# Designing a nanobody against a DUF4783 domain-containing protein

The target, a DUF4783 domain-containing protein from unclassified Bacteroidota: MGFTQTQTIPPVIINALKVGNAAELAKNFNTEVELVILETEEVYSKAQSEIILKDFFAKNKPNDFKILHQGGKEDSKYGIGNLSTSNNVFRVYFLLKMKNEKLLIHQLRIEDNDE

The starting nanobody, numbered sequentially along the chain: EVQLQASGGGLVQAGGSLRLSCAASGRTSGRYAMAWFRQAPGKEREFVTAIEGIDGETSYTDSVKGRFTISRDNAKNTVYLEMNSLKPEDTAVYYCATAPLLLLDFVDDPNLYEYWGQGTQVTVSS

In silico complex, binder last:
């Protein structure tokens, strides 16, 4: 008999970031999300966050997303990765928390990738 | 890129005190947590303490609470670790590290931290 599956970052989140699909990413948002895009930080609704991310992805079209680090506790996980775009590489941080047996995005941060 | 320089280590008798410093240079954008980890020979690196960027909120591992104090000088981009009532089990290489503020639930996870100092040796004799 095998053990219960360990919590992993949902592949749908990874792929949505990789292709810049704000609508698909937003399906994984909590009802409110702390969103930090470059220097703008605020708590937004799921719908507002989707609009902000759509605008970000339109201006910075992704061509790849690579996880650099991840970690977790029983009911939460984080991921840190590089989002490659045609113009810049951004560092992306996200915090997932378990809600009704699904990991939902509670925090998402996108920053310029400092040298 | 952020460069971290840890200093202030040394040899001290049990019950003594030391003050460690961690100076950050390079491009530290905005709101980073700064933390101290330590690694004793043959053991895994463990979390000691962290201080958050904006509010200065602090966290400590249980074994150092009441003995160690972390503080920060934002003008100098430097954090300090005041270590009092030192015990032989505090002997380790102490590393400072930085991480983004928003991942506060995970400040004790070394994988959170993007940049690490080279470490400074603290040796506490009986």
């Amino acid at each position: 008999m095998g053990f219960t599956q360990t919590q992993t970052i949902p592949p749908v989140i990874i792929n949505a970031l990789k292709v810049g699909n704000a609508a698909e990413l937003a399906k994984n948002f909590n009802t409110e999300v702390e969103l930090v895009i470059l220097e703008t930080e605020e708590v937004y609704s799921k719908a507002q966050s989707e609009i902000i991310l759509k605008d970000f992805f339109a201006k910075n079209k992704p061509n790849d997303f690579k996880i650099l680090h991840q970690g977790g506790k029983e009911d939460s996980k984080y991921g840190i990765g590089n989002l490659s775009t045609s113009n810049n590489v951004f560092r992306v941080y996200f915090l997932l928390k378990m809600k009704n047996e699904k990991l939902l995005i509670h925090q998402l941060r996108i920053e310029d990738n400092d040298e | 890129e952020v460069q971290l320089q840890a200093s202030g280590g040394g040899l001290v008798q049990a019950g003594g005190s030391l003050r460690l410093s961690c100076a950050a240079s390079g491009r530290t954008s905005g709101r980073y947590a700064m933390a101290w980890f330590r690694q004793a020979p043959g053991k895994e690196r463990e979390f000691v303490t962290a201080i958050e960027g904006i509010d200065g909120e602090t966290s400590y591992t249980d074994s150092v609470k009441g003995r160690f104090t972390i503080s920060r000088d934002n003008a100098k981009n430097t954090v300090y670790l005041e270590m009092n009532s030192l015990k032989p089990e505090d002997t380790a290489v102490y590393y400072c590290a930085t991480a983004p503020l928003l991942l506060l639930d995970f400040v004790d996870d070394p994988n959170l931290y993007e940049y690490w100092g080279q470490g400074t040796q603290v040796t506490v004799s009986s």

Every structure and binding outcome here is a computed prediction, and none has been measured.

Design 1. Should L103V, F106W, D108T and L112S be made in the starting nanobody, our first reference, recognition of the target is predicted to deteriorate. All four sit in the CDR3 loop. In the reference, L103, F106 and L112 all rest against the target's Y78, and D108 forms a salt bridge with its K73. The variant cannot be placed with confidence, so its contacts are unknown and no single substitution can be blamed.

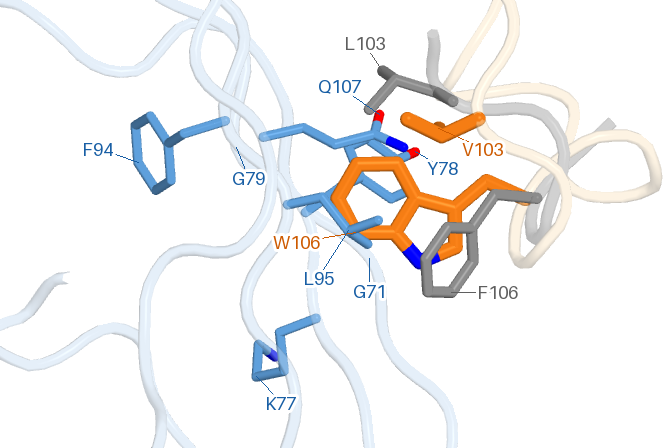
F106W and L103V laid onto the earlier pose near target Y78 and L95, with old side chains gray, new ones orange and target residues blue. Throughout, dashed lines are the polar contacts of just the one model drawn; the text counts only contacts that most of the models share.

Design 2. Put simply, S29A and Y32R in CDR1, with P100S and N111H in CDR3, are expected to leave the nanobody sticking about as tightly as the reference. Positions 29, 32 and 111 touch the target lightly at most, before or after. P100 lay against the target's Y93, whereas serine only grazes its R109 and E111. The pose shifts and the binder's L103 leaves target Y78 and I80, so the contacts don't explain the level result.

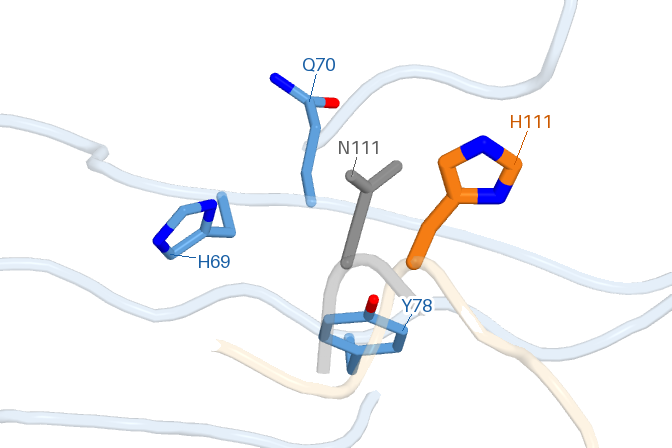
N111H with the target's H69, Q70 and Y78.

Design 3. The R31S, F106V variant is predicted to show binding on par with the reference. Serine in CDR1 gives up arginine's salt bridge to the target's E41. Valine covers less than phenylalanine, keeping target S76 and Y78 but letting go of G72, K73, K77 and L95. Nearby, the binder's D105 gains a hydrogen bond to S76. Neither large side chain seems essential.

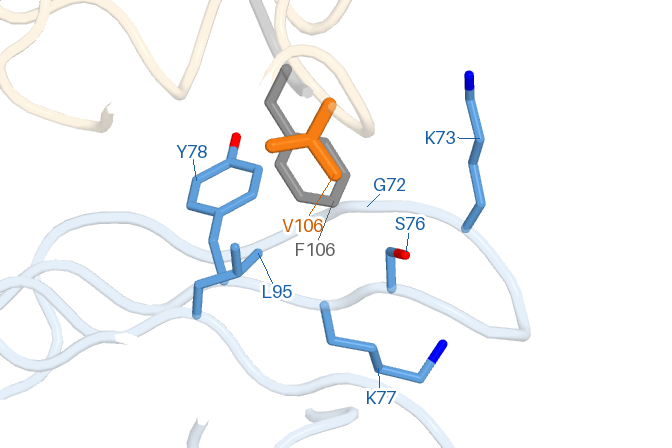
F106V with the target's K73, S76, Y78 and L95.

Design 4. It would seem that R31S and F106V, joined by A33G in CDR1 and L103D in CDR3, leave predicted affinity far higher. L103 sat on the target's hydrophobic Y78, I80 and Y93; aspartate instead lies against L95 and forms a salt bridge with K97. The binder's S31 and Y32 now hydrogen bond to target R109 and E111 respectively, while V106 rests on S76 and Y78. Only A33G and L103D separate this from design 3. The new charge pair is the tempting explanation, but glycine could reshape CDR1 without touching the target. This becomes the reference.

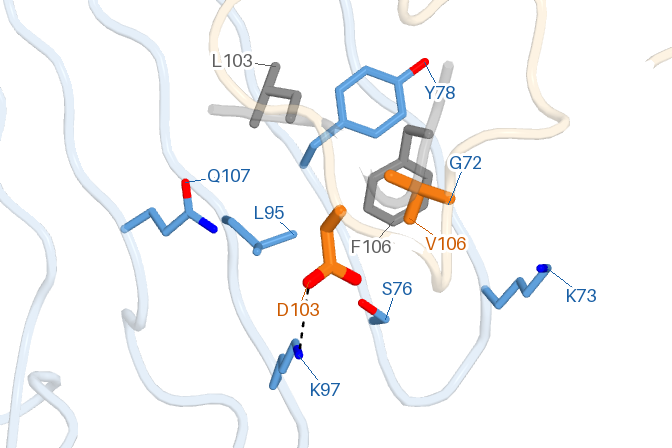
F106V and L103D with the target's S76, Y78, L95 and K97.

Design 5. The S29K, D103Q variant's affinity is estimated to be lower than that of the reference. K29 merely brushes the target's L38, E39 and E111. Glutamine at 103 still lies against target L95 but, being neutral, loses the salt bridge to K97. That suggests the charge matters, although K29 may share responsibility.

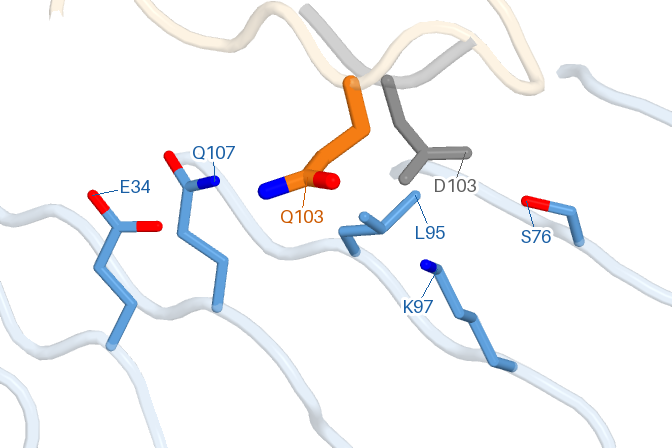
D103Q with the target's L95, K97 and Q107.

Design 6. Should D103W and D105N be made, modelled recognition of the target will deteriorate sharply. In the reference, D103 pairs with the target's K97, while D105 sits against S76 and hydrogen bonds to K73 through its backbone. The variant has no reliable pose. Stripping negative charge from a loop that faces lysines, while adding a bulky ring, plausibly spoils the fit.

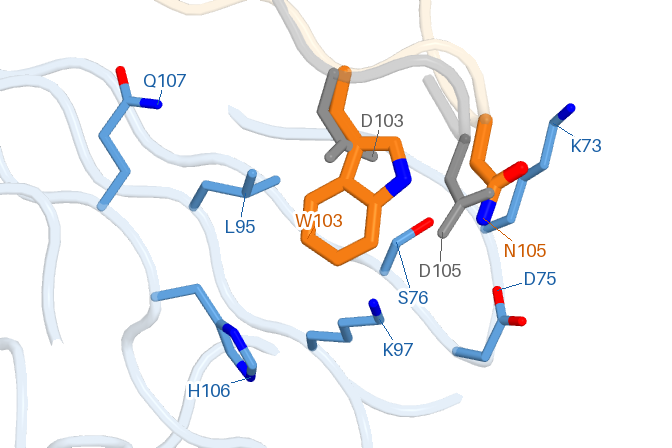
D103W and D105N with the target's K73, S76, L95 and K97.

Design 7. Put simply, E52D and I54S in CDR2 are predicted to make the nanobody stick more tightly. I54 only skimmed the target's E34 and E41, and neither new residue makes a lasting contact. The changes appear elsewhere: the binder's Y32 gains a hydrogen bond to target Y93, and L102 gains packing on Y78 and a backbone hydrogen bond to Q107. The benefit may be indirect, with smaller side chains letting neighboring loops settle. Both substitutions carry forward into the new reference.

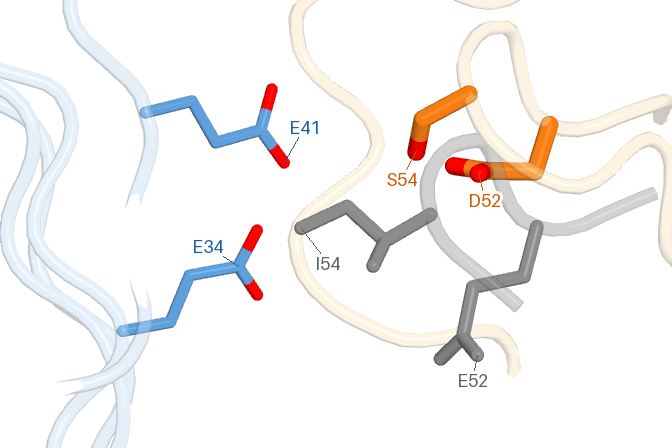
I54S and E52D with the target's E34 and E41.

Design 8. The L102F, P110L variant, altered in CDR3, is predicted to show stronger binding than the reference. L102 packed against the target's Y78, Y93 and L95 and hydrogen bonded to Q107, yet phenylalanine only grazes Q107. Position 110 stays clear of the target either way. The neighbors take up some slack: the binder's L101 settles on Y93, D105 on S76 and V106 on L95. The loop may have repacked favorably, though the contacts cannot say which substitution helps. This becomes the reference.

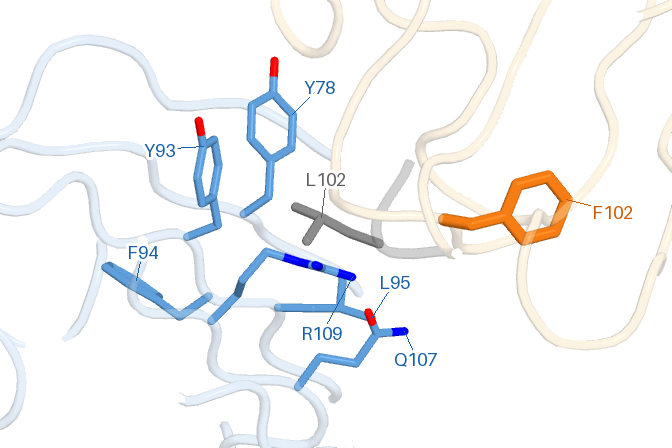
L102F with the target's Y78, Y93, L95 and Q107.

Design 9. It would seem that E57I in CDR2 and L104T in CDR3 leave predicted affinity about where it was. Neither position holds on to the target, before or after, which probably explains why such different side chains are tolerated. The reference stays.

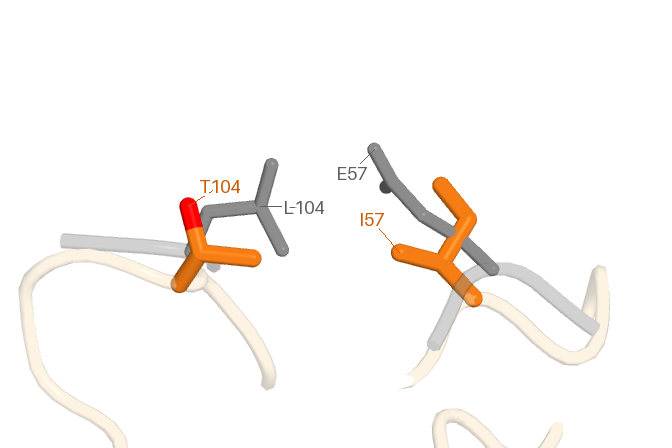
E57I and L104T, with no target residue close enough to draw.

Design 10. With S29K, S54P, D108A and E114I, affinity is estimated to be lower than that of the reference. K29 gains a salt bridge to the target's E39, and position 54 remains out of contact. In CDR3, however, alanine drops D108's salt bridge to target K73, and the binder's D105 loses its backbone hydrogen bond to that lysine. E114 paired with target R91, hydrogen bonded to Y93 and packed on I80 and Y93; isoleucine keeps only the Y93 packing. These losses likely outweigh the gain.

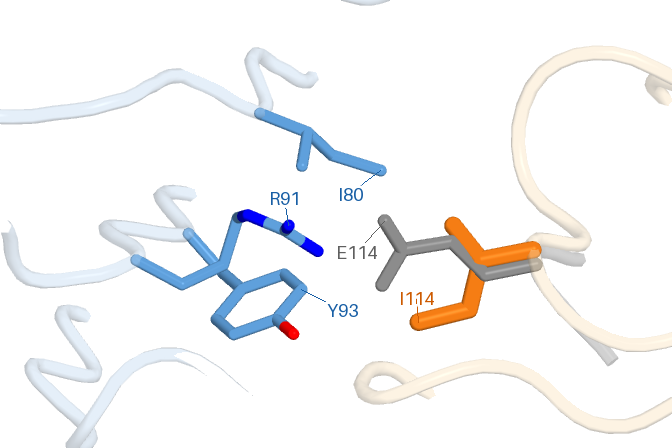
E114I with the target's I80, R91 and Y93.

Design 11. Should D103E and E114L be made, recognition of the target is expected to deteriorate greatly. The longer acid at 103 still pairs with the target's K97, but the binder's D105 loses its own bridge to K97 and V106 comes off L95. Leucine at 114 packs on target H69, I80 and Y93, yet cannot replace glutamate's bonds to R91 and Y93. As in design 10, a hydrophobic residue seems a poor trade here, though glutamate's extra length at 103 may also disturb the loop.

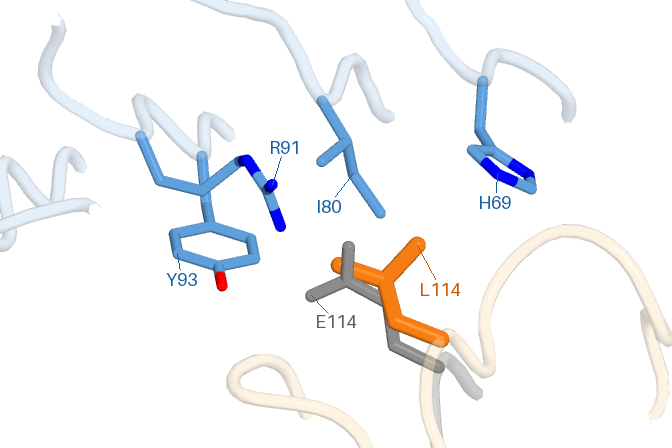
E114L with the target's H69, I80, R91 and Y93.

Design 12. Put simply, G53L in CDR2 and A99S in CDR3 should, by prediction, leave the nanobody sticking much as before. Neither position makes steady contact in either form. The binder's S31 and Y32 lose their hydrogen bonds to target R109 and E111, hinting that these CDR1 contacts are secondary. The reference is kept.

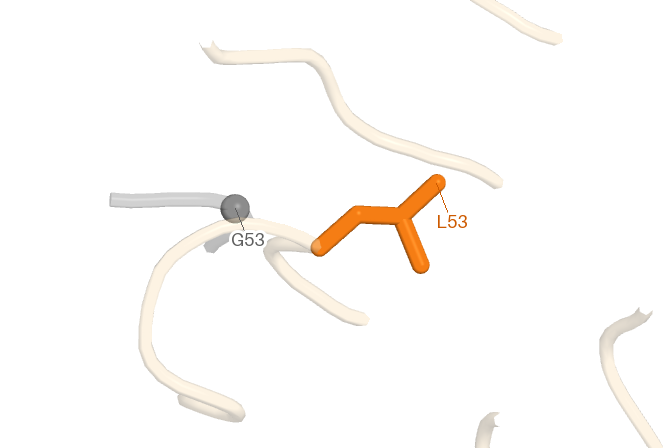
G53L, with no target residue near enough to show.

Design 13. The G30I, L104T variant is expected to bind on par with the reference. Position 30 in CDR1 has no stable contact as glycine or isoleucine, and 104 again has none. Together with design 9, this suggests that threonine at 104 is harmless but adds little.

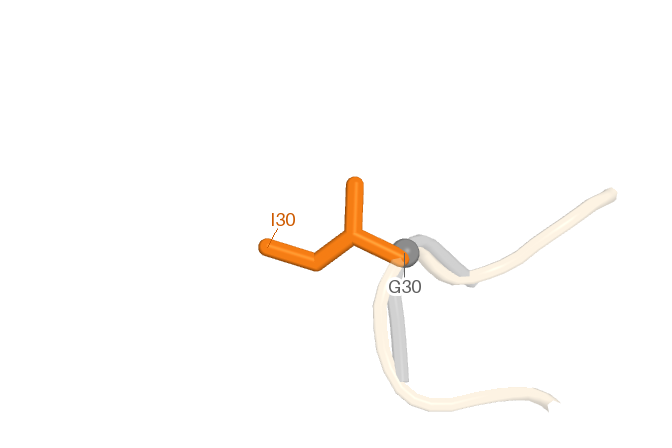
G30I, with no target residue within drawing range.

Design 14. It would seem that S31F, F102T, V106Q and L112P leave computed affinity far lower. In the reference, S31 hydrogen bonds to the target's E41 and R109, F102 skims Q107, and V106 rests on S76, Y78 and L95. L112 packs on target Y78 and hydrogen bonds to it through the backbone. No trustworthy pose emerges for the variant. Polar glutamine may suit that largely hydrophobic patch poorly, and proline restricts the backbone and lacks an amide hydrogen, but the effects cannot be separated.

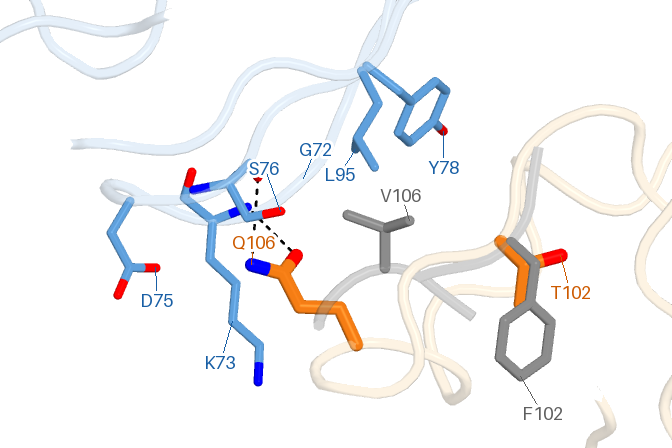
V106Q and F102T with the target's S76, Y78 and L95.

Design 15. The affinity of the D105G, D109P variant is estimated to be far lower than that of the reference. D105 links the target's K73, S76 and K97, while D109 lies against Y78 and hydrogen bonds to it and to the backbone of G72. The variant's placement is too uncertain to read. Neither glycine nor proline offers a polar side chain, and both could alter the shape of CDR3.

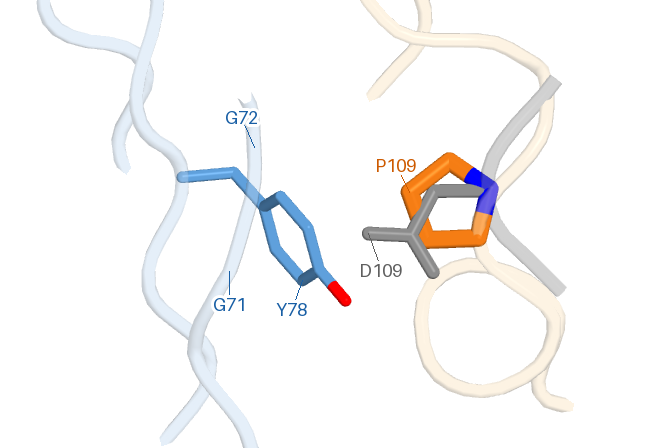
D109P with the target's G71, G72 and Y78.

The best overall is design 8, which carries R31S, A33G, E52D, I54S, L102F, L103D, F106V and P110L. It has a confidently modelled interface and is predicted to bind far better than the starting nanobody.

Its sequence: EVQLQASGGGLVQAGGSLRLSCAASGRTSGSYGMAWFRQAPGKEREFVTAIDGSDGETSYTDSVKGRFTISRDNAKNTVYLEMNSLKPEDTAVYYCATAPLFDLDVVDDLNLYEYWGQGTQVTVSS

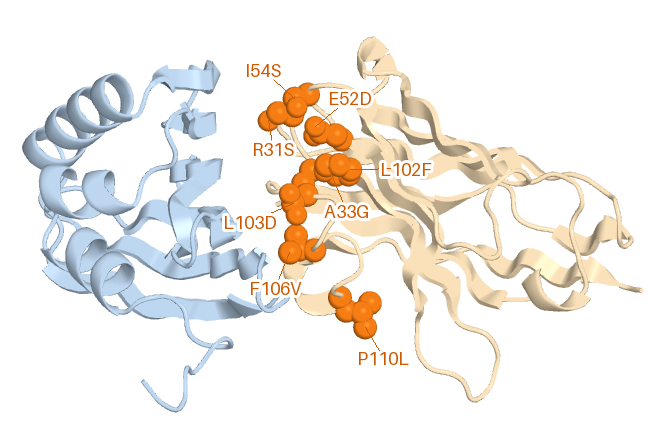
The final complex, with the target pale blue, the binder pale orange and side chains that differ from the start as orange spheres.

Against this target, the predictions favor an acidic CDR3 laid across strands that mix positive charges with hydrophobic side chains. The binder's D103 and D105 meet target K97, D108 meets K73, D109 hydrogen bonds to G72 and Y78, and E114 pairs with R91 and Y93. Hydrophobic residues fill in between: the binder's P100 and L101 on target Y93, V106 on Y78 and L95, and L112 on Y78. In CDR1, small polar S31 and aromatic Y32 add supporting hydrogen bonds, while binder positions 30, 53, 57, 99 and 104 look tolerant.

The predictions argue against removing those CDR3 acids, even for extra hydrophobic contact. They also counsel caution with a longer side chain at binder position 103, tryptophan or glutamine at 106, and proline at 109 or 112. Each was tried alongside other substitutions, so the overall pattern is firmer than the verdict on any one residue.